Heavy-chain and light-chain replacements against an Oceanospirillaceae site-specific integrase

The target is a site-specific integrase from Oceanospirillaceae, possibly a single domain of it: MSSPFIQALRDHMRARHYSKRTEKTYIYWTIFYIRFNNLSHPNDLSSRDIVRFLEYLVVERNVTASTQKTALNALIYLHRQFLGWDEAQLQLGAFRRASKPKNSPLYCPVMKSKQYFAIYRESTCYAHT
The binder is an antibody Fv, and its starting heavy and light chains are: VH: QVQLVQSGAEVKKPGASVKVSCKASGYNSNLRTTSWVRQAPGQGLEWMGVIFGPTNITYAQKLQGRVTMTTDTSTSTAYMELRSLRSDDTAVYYCARLHLDSMGVWGQGTTVTVSS VL: DIQMTQSPSSLSASVGDRVTITCRASEDIEDELSWYQQKPGKAPKLLIYAAERLFTGVPSRFSGSGSGTDFTLTISSLQPEDFATYYCQQDYKWFTFGQGTKLEIK

Structure prediction before any mutation:
């Protein structure tokens, strides 16, 4: 198992009884976020960097609303639960939401922690056109 | 800029315990990701353990059972306690905040001397 | 545990020299290697992480290279302030430091 940081994150989720599917998803988004920030430790970044990443997913990667929500949930877990950031440190504010949903845009303005999961749906929106 | 300030030097007898503190200050002073490293006189660096989060602590196998590492988030302070001290525990003890899995910011060190 | 072996144990060099220090891992650690500089009486400082990435504020005369088991720290033009002991550290399977390389300026 590579990287003590990632192993510790896995162990933390397992101790809280998260499913293996959720574990793999959260690890994926955590690694992607770290790579997006040139291998910077999340504790050296700010909530603005989280917003930048989530907006990058929409603007540059054209992800679905479900995918962006999953990434948000993963990053909330990483910062809030694992790293112990408080609510003041993790104030994201408004940010650009994905508009490619299976549902109406009325669901997009409020990002809630839901059990929606979509690790790799790169063809999800294109496959249905 | 995060700065780490450690507690002062300690002199202990064999069999005693020592508790070293490491206080973070400055921007983003969270110590949820902290490692402890010691260095015996004239020797290299020896990893002691790591805290990746409030409930995720791993100790070096050599020290398992003798060391306890904790954090107090309200004061941005990490602690390392080493019990049943021996003369070969004489060292400078460092705390470090991680940059991922690399030790990016270090405390100034705390000298612990164990002598009979 | 993964063993980290540095070479040489010590060396002397002149200001302006190109200096190379090596670190060998006992098993493949990919790019999970860091380099530290420690001056006498001071805490170590991170120079290089992820084998080749320069840490913030580190002079560009420092560079790292390698992957797998063999890694190199290079100082392209040695300065007087580079007198120190250098440590490598793997972070593939927990943490292990090399024994150190003492660099003395002639």
């Amino acid at each position: 198992m590579s990287s003590p940081f990632i192993q510790a994150l896995r162990d933390h989720m397992r101790a809280r009884h998260y499913s293996k599917r959720t574990e793999k998803t959260y690890i994926y988004w955590t690694i992607f976020y770290i790579r997006f920030n040139n291998l910077s430790h999340p504790n050296d970044l700010s909530s603005r960097d989280i917003v930048r990443f989530l907006e990058y997913l929409v603007v540059e990667r054209n992800v679905t609303a479900s995918t962006q929500k999953t990434a948000l949930n993963a990053l909330i877990y990483l910062h809030r639960q694992f790293l112990g950031w408080d609510e003041a440190q993790l104030q994201l504010g408004a940010f650009r939401r994905a508009s490619k949903p299976k549902n109406s845009p009325l669901y997009c303005p409020v990002m809630k922690s839901k059990q929606y999961f979509a690790i790799y749906r790169e063809s999800t929106c294109y496959a249905h056109t | 800029q995060v700065q780490l300030v450690q507690s002062g030097a300690e002199v202990k007898k064999p069999g005693a315990s020592v508790k070293v503190s490491c206080k973070a200050s400055g921007y983003n002073s969270n110590l949820r990701t902290t490692s402890w490293v010691r260095q015996a006189p004239g020797q290299g660096l020896e990893w002691m353990g790591v805290i990746f989060g409030p409930t995720n602590i791993t100790y070096a196998q050599k020290l398992q059972g003798r060391v306890t590492m904790t954090t107090d988030t309200s004061t941005s302070t990490a602690y390392m306690e080493l019990r049943s001290l021996r003369s070969d525990d004489t060292a400078v003890y460092y705390c470090a905040r991680l940059h991922l899995d690399s030790m990016g910011v270090w405390g100034q060190g705390t000298t612990v001397t164990v002598s009979s | 545990d993964i063993q980290m072996t540095q070479s040489p144990s010590s060396l002397s060099a002149s200001v302006g020299d190109r200096v190379t220090i090596t670190c060998r891992a006992s098993e493949d650690i990919e790019d999970e290697l860091s380099w530290y500089q420690q001056k006498p009486g001071k805490a170590p400082k991170l120079l290089i992480y992820a084998a080749e990435r320069l840490f913030t504020g580190v002079p560009s005369r420092f560079s790292g290279s390698g992957s797998g088991t063999d890694f190199t720290l290079t100082i392209s033009s040695l300065q007087p302030e580079d007198f120190a002991t250098y440590y490598c550290q793997q972070d593939y399977k927990w943490f292990t430091f090399g024994q150190g390389t003492k660099l003395e300026i002639k």
Everything below, structures and outcomes alike, is computed rather than measured: the effects are read from predicted models of the binding interface. Residues are numbered sequentially along each chain.

Take the starting sequence and make three replacements together: heavy-chain T55S in CDR-H2, heavy-chain L98V in CDR-H3 and light-chain W94Y in CDR-L3. Which way does binding move? Downward: binding is predicted to deteriorate, and the starting sequence stays the parent. The contacts can't say why, because neither the old nor the new design settles into a pose the model trusts. All three replacements are mild, trading one side chain for a similar one, and nothing here separates their effects.

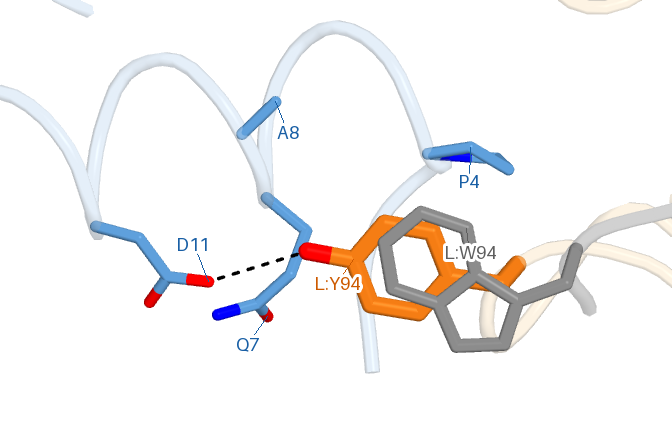
Close-up of light-chain W94Y with target residues P4, Q7, A8 and D11; the old side chain is gray, the new one orange and the target's residues blue. Each close-up shows one of several predicted models, with close polar atoms joined by dashes; a bond that most other predictions lack is treated as absent in the text.

What happens to predicted affinity when heavy-chain F52M and T58Y, both in CDR-H2, are combined with light-chain K93S in CDR-L3? It rises by a large margin, and this design becomes the parent sequence. A trustworthy pose now appears. Heavy-chain M52 rests against the target's P4, F5 and A8, while heavy-chain Y58 sits against A8 and hydrogen-bonds to D11. Light-chain S93 has no lasting contact. Methionine's flexible, greasy side chain probably suits that nonpolar patch, and tyrosine can offer both a ring and a polar group. Still, the three replacements came together, so the gain belongs to the set.

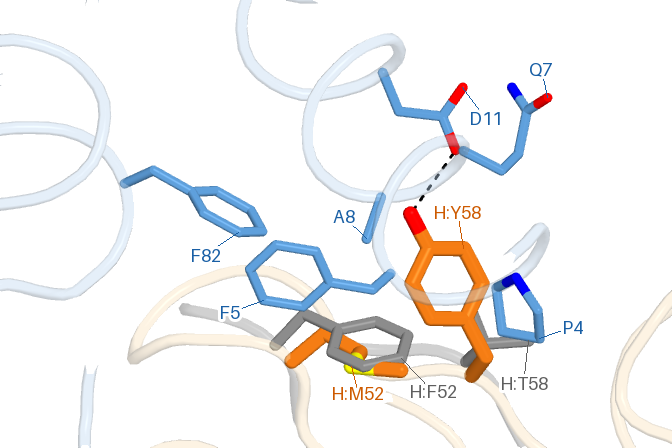
Close-up of heavy-chain F52M and T58Y with target residues P4, F5, Q7, A8, D11 and F82.

Heavy-chain L100 lies in CDR-H3, where it nestles against the target's I34, L39, S40 and H41. How would binding be characterised after L100N? Severely impaired, according to the prediction, and the parent sequence is unchanged. The confident pose disappears altogether. This replacement was made alone, so the loss is its own. The likely reason is polarity: asparagine is a poor stand-in for leucine beside nonpolar residues such as I34 and L39.

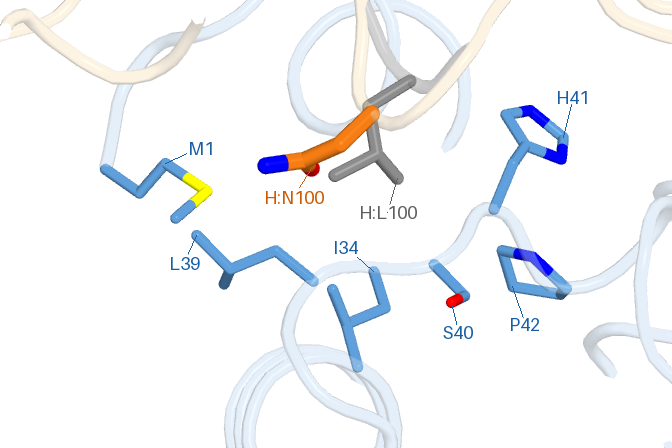
Close-up of heavy-chain L100N with target residues M1, I34, L39, S40, H41 and P42.

Does heavy-chain R32G, in CDR-H1, do anything to binding? Yes, it is predicted to weaken it, and the parent sequence stays. In the parent, R32 lies along the target's L83, G84 and W85, with hydrogen bonds to the backbone of L83 and to Q89. Glycine has no side chain to replace any of that, which probably explains the loss. Heavy-chain T33 also loses its hydrogen bond to H41. Light-chain E32 picks up new contacts with S3, but they don't appear to make up the difference.

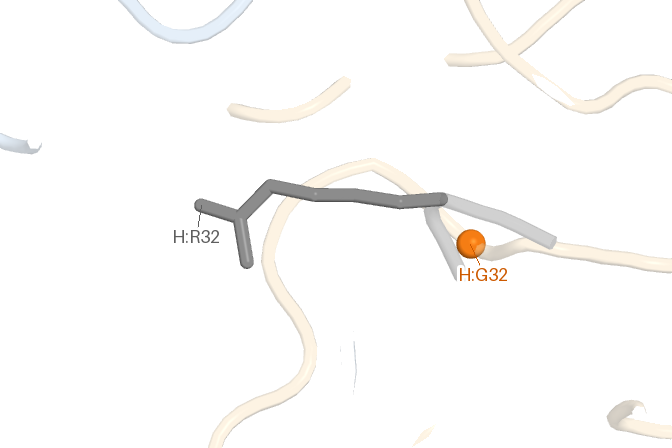
Close-up of heavy-chain R32G, with the old binder laid onto the new pose; no target residue is close enough to be drawn.

Now put tyrosine at that same position, heavy-chain R32Y, together with heavy-chain L100F in CDR-H3 and light-chain F95R in CDR-L3. Is the interaction likely to be reinforced? No, it is likely to be badly undermined, and the parent sequence is kept. The confident pose is gone. In the parent, light-chain F95 sits against the target's P4, so F95R puts a positive charge where an aromatic ring met a nonpolar residue. That is a plausible contributor, but the design can't show which replacement did the damage.

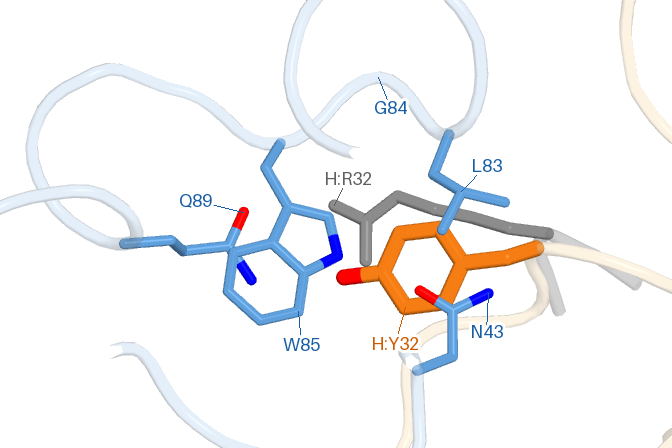
Close-up of heavy-chain R32Y, with the variant laid onto the earlier design's pose and target residues N43, L83, G84, W85 and Q89.

Light-chain R53, in CDR-L2, lies against the target's L39. Does R53M weaken or strengthen the predicted association? It does neither, to any clear degree, so the parent sequence carries on. M53 loses the steady contact with L39, yet the outcome barely shifts. That suggests R53 contributes little at this edge of the interface.

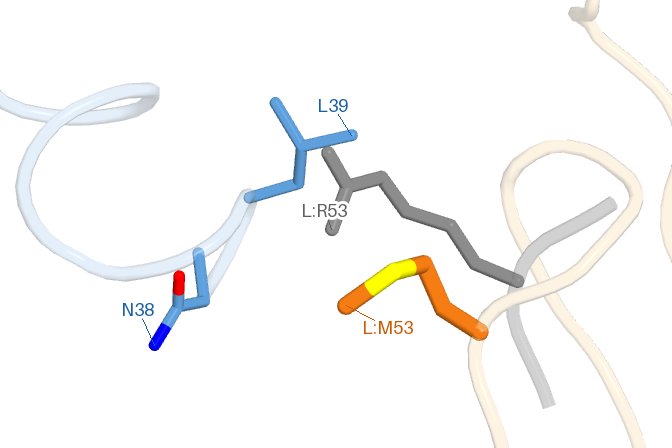
Close-up of light-chain R53M with target residues N38 and L39.

In which direction does light-chain F95K, made alone in CDR-L3, push binding? Sharply downward, the model predicts, and the parent sequence remains in place. F95 rests on the target's P4, and with lysine there the confident pose is lost. Lysine is long, flexible and charged, so it probably can't replace a flat aromatic ring against proline.

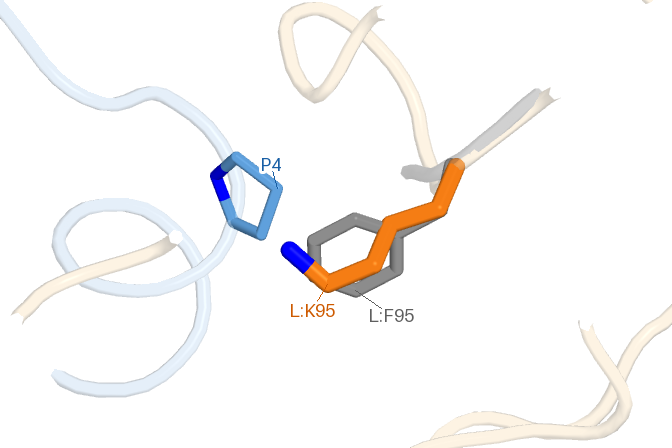
Close-up of light-chain F95K, with the variant laid onto the earlier design's pose and target residue P4.

What becomes of predicted affinity with heavy-chain P54V in CDR-H2, plus light-chain W94G and F95Y in CDR-L3? It falls a long way, and the parent sequence holds. P54 had covered the target's L83 and G84, while W94 and F95 both sat against P4. None of those contacts survives in a confident pose. W94G strips away a whole aromatic side chain, which may well hurt, but the three effects can't be told apart.

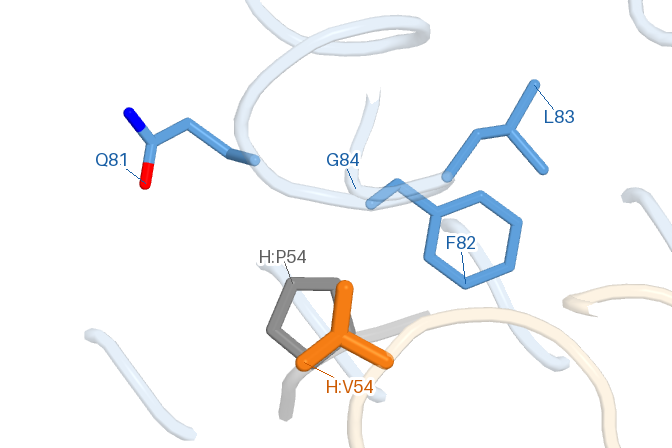
Close-up of heavy-chain P54V with target residues Q81, F82, L83 and G84.

Heavy-chain T33D in CDR-H1, heavy-chain G53N in CDR-H2 and light-chain A50D in CDR-L2 come next, as one design. How does its binding look? Strongly impaired, by prediction, so the parent sequence is untouched. T33 had touched the target's H41 and hydrogen-bonded to it, G53 had only a marginal contact with F82, and A50 had nothing steady. T33 therefore had the most to lose, but with the pose gone and three replacements in play, the cause stays open.

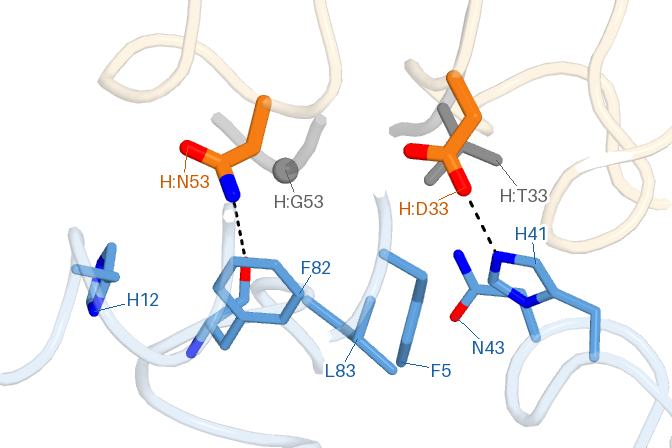
Close-up of heavy-chain T33D and G53N with target residues F5, H12, H41, N43, F82 and L83.

Does heavy-chain R97E, a single replacement in CDR-H3, matter to binding at all? Yes, it is predicted to weaken it greatly, and the parent sequence stays. R97 forms a salt bridge with the target's D44 and hydrogen-bonds to the backbone of N43. Glutamate reverses the charge, so attraction to D44 probably becomes repulsion. No confident pose remains.

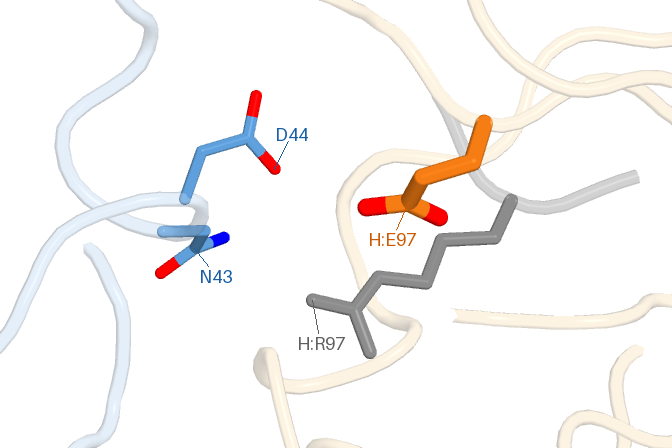
Close-up of heavy-chain R97E with target residues N43 and D44.

Would the interaction be reinforced by heavy-chain M52W in CDR-H2 alongside light-chain D91L and W94M in CDR-L3? Unlikely: the prediction is that it is heavily undermined, and the parent sequence survives. M52 had filled in against the target's P4, F5 and A8, and D91 and W94 had both touched P4. All of this is lost with the pose. Tryptophan is much bulkier than methionine and may not fit the same space, though the light-chain replacements could be equally to blame.

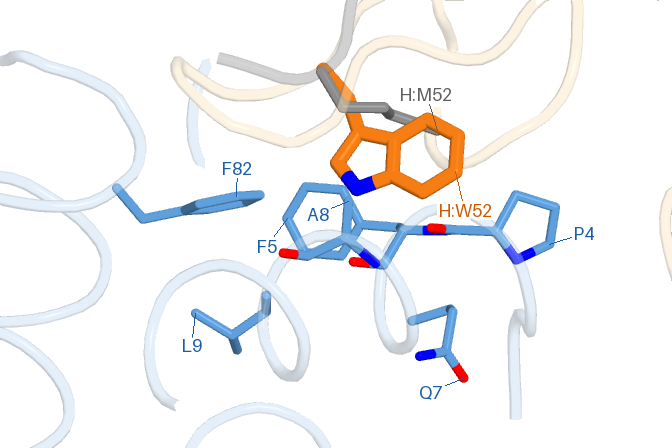
Close-up of heavy-chain M52W, with the variant laid onto the earlier design's pose and target residues P4, F5, Q7, A8, L9 and F82.

Return to heavy-chain position 33 in CDR-H1, this time with T33R alone. Does it weaken or strengthen the association? It strengthens it by a wide margin, in the model's estimate, and T33R joins the parent sequence. R33 gives up threonine's hydrogen bond to the target's H41 but still lies against that residue, and it adds a salt bridge with D44. Pairing positive with negative charge is the likely source of the gain. Nearby contacts shift too: heavy-chain N28 now hydrogen-bonds to D44, while R97 loses its bond to the backbone of N43.

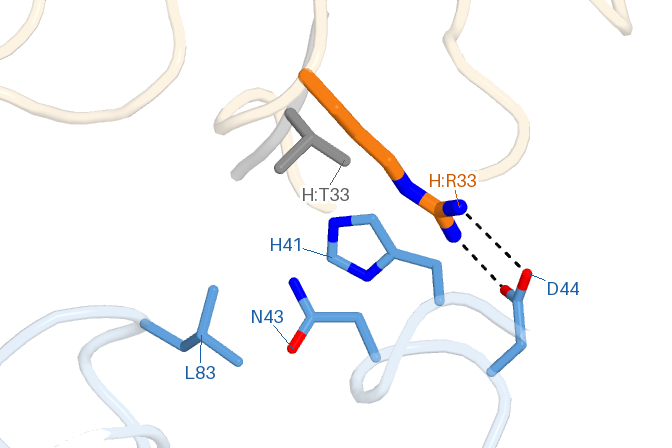
Close-up of heavy-chain T33R with target residues H41, N43, D44 and L83.

With R33 in place, which way does heavy-chain N30D, also in CDR-H1, take binding? Upward: a plain improvement is predicted, and N30D is carried forward. N30 had only grazed the target's N43 and L83, whereas D30 hydrogen-bonds to N43. That firmer polar contact may explain the gain. It has a price, since heavy-chain R32 loses its hydrogen bonds to the backbone of F82 and L83, but heavy-chain P54 regains its contact with L83.

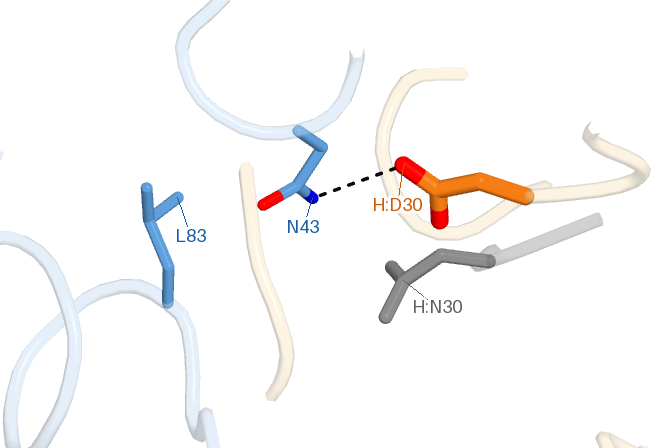
Close-up of heavy-chain N30D with target residues N43 and L83.

How does predicted affinity respond to light-chain D91H in CDR-L3? It holds about steady, so the parent sequence is kept. Both aspartate and histidine rest against the target's P4. Since the contact survives a change of size and charge, the exact side chain here probably matters little.

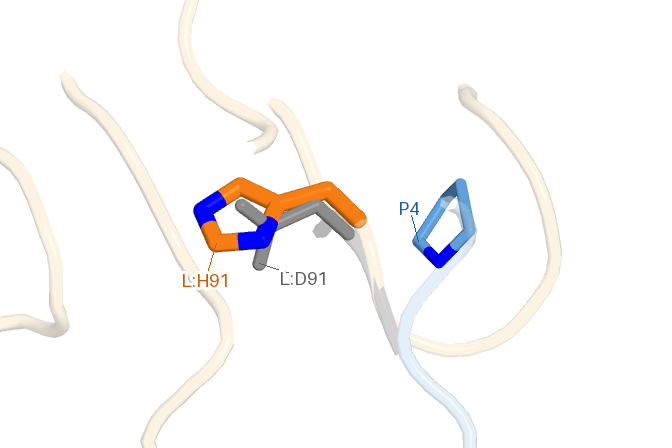
Close-up of light-chain D91H with target residue P4.

And light-chain Y92Q, one position along in CDR-L3? Binding is predicted to be essentially unchanged, and the parent sequence stands. Y92 lies against the target's S2. Q92 instead hydrogen-bonds to S2 through both its backbone and its side chain. The polar contacts probably offset the lost ring, leaving no clear advantage either way.

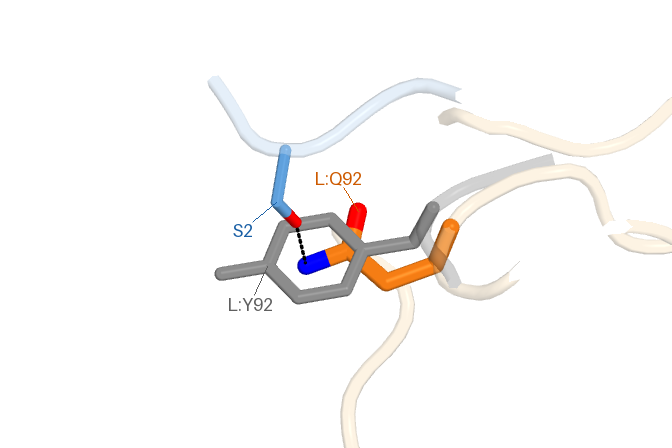
Close-up of light-chain Y92Q with target residue S2.

The best design overall is therefore the starting sequence with heavy-chain F52M, T58Y, T33R and N30D and light-chain K93S. It is predicted to bind far better than the start, through a confident interface: VH: QVQLVQSGAEVKKPGASVKVSCKASGYNSDLRRTSWVRQAPGQGLEWMGVIMGPTNIYYAQKLQGRVTMTTDTSTSTAYMELRSLRSDDTAVYYCARLHLDSMGVWGQGTTVTVSS VL: DIQMTQSPSSLSASVGDRVTITCRASEDIEDELSWYQQKPGKAPKLLIYAAERLFTGVPSRFSGSGSGTDFTLTISSLQPEDFATYYCQQDYSWFTFGQGTKLEIK

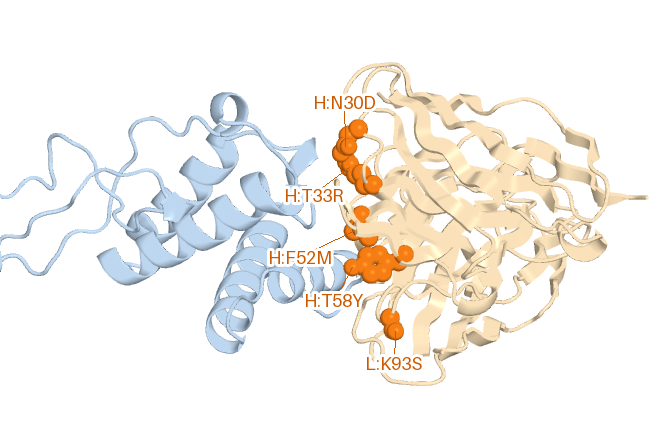
The whole final complex, with the target in pale blue, the binder in pale orange and the side chains that differ from the start as orange spheres.

So what do the predictions favor against this target? First, a nonpolar side chain at heavy-chain position 100, where leucine meets M1, F5, I34, L39 and H41; asparagine there is costly. Second, an aromatic ring at light-chain position 95 against P4, where lysine alone is enough to lose the pose. Third, positive charge facing D44. Heavy-chain R33 supplies it in the final design, and a negative charge at heavy-chain position 97 was badly tolerated in an earlier parent.

Heavy-chain M52 and Y58 suit the surface formed by P4, F5, A8 and D11, though they arrived together, and the case against tryptophan at 52 is equally tangled with other replacements. At heavy-chain position 30, a side chain that can hydrogen-bond to N43 helps, as aspartate does. Heavy-chain R32 was worth keeping over glycine when tested. Light-chain positions 53, 91 and 92 look more forgiving, so they are reasonable places to vary the sequence for other reasons.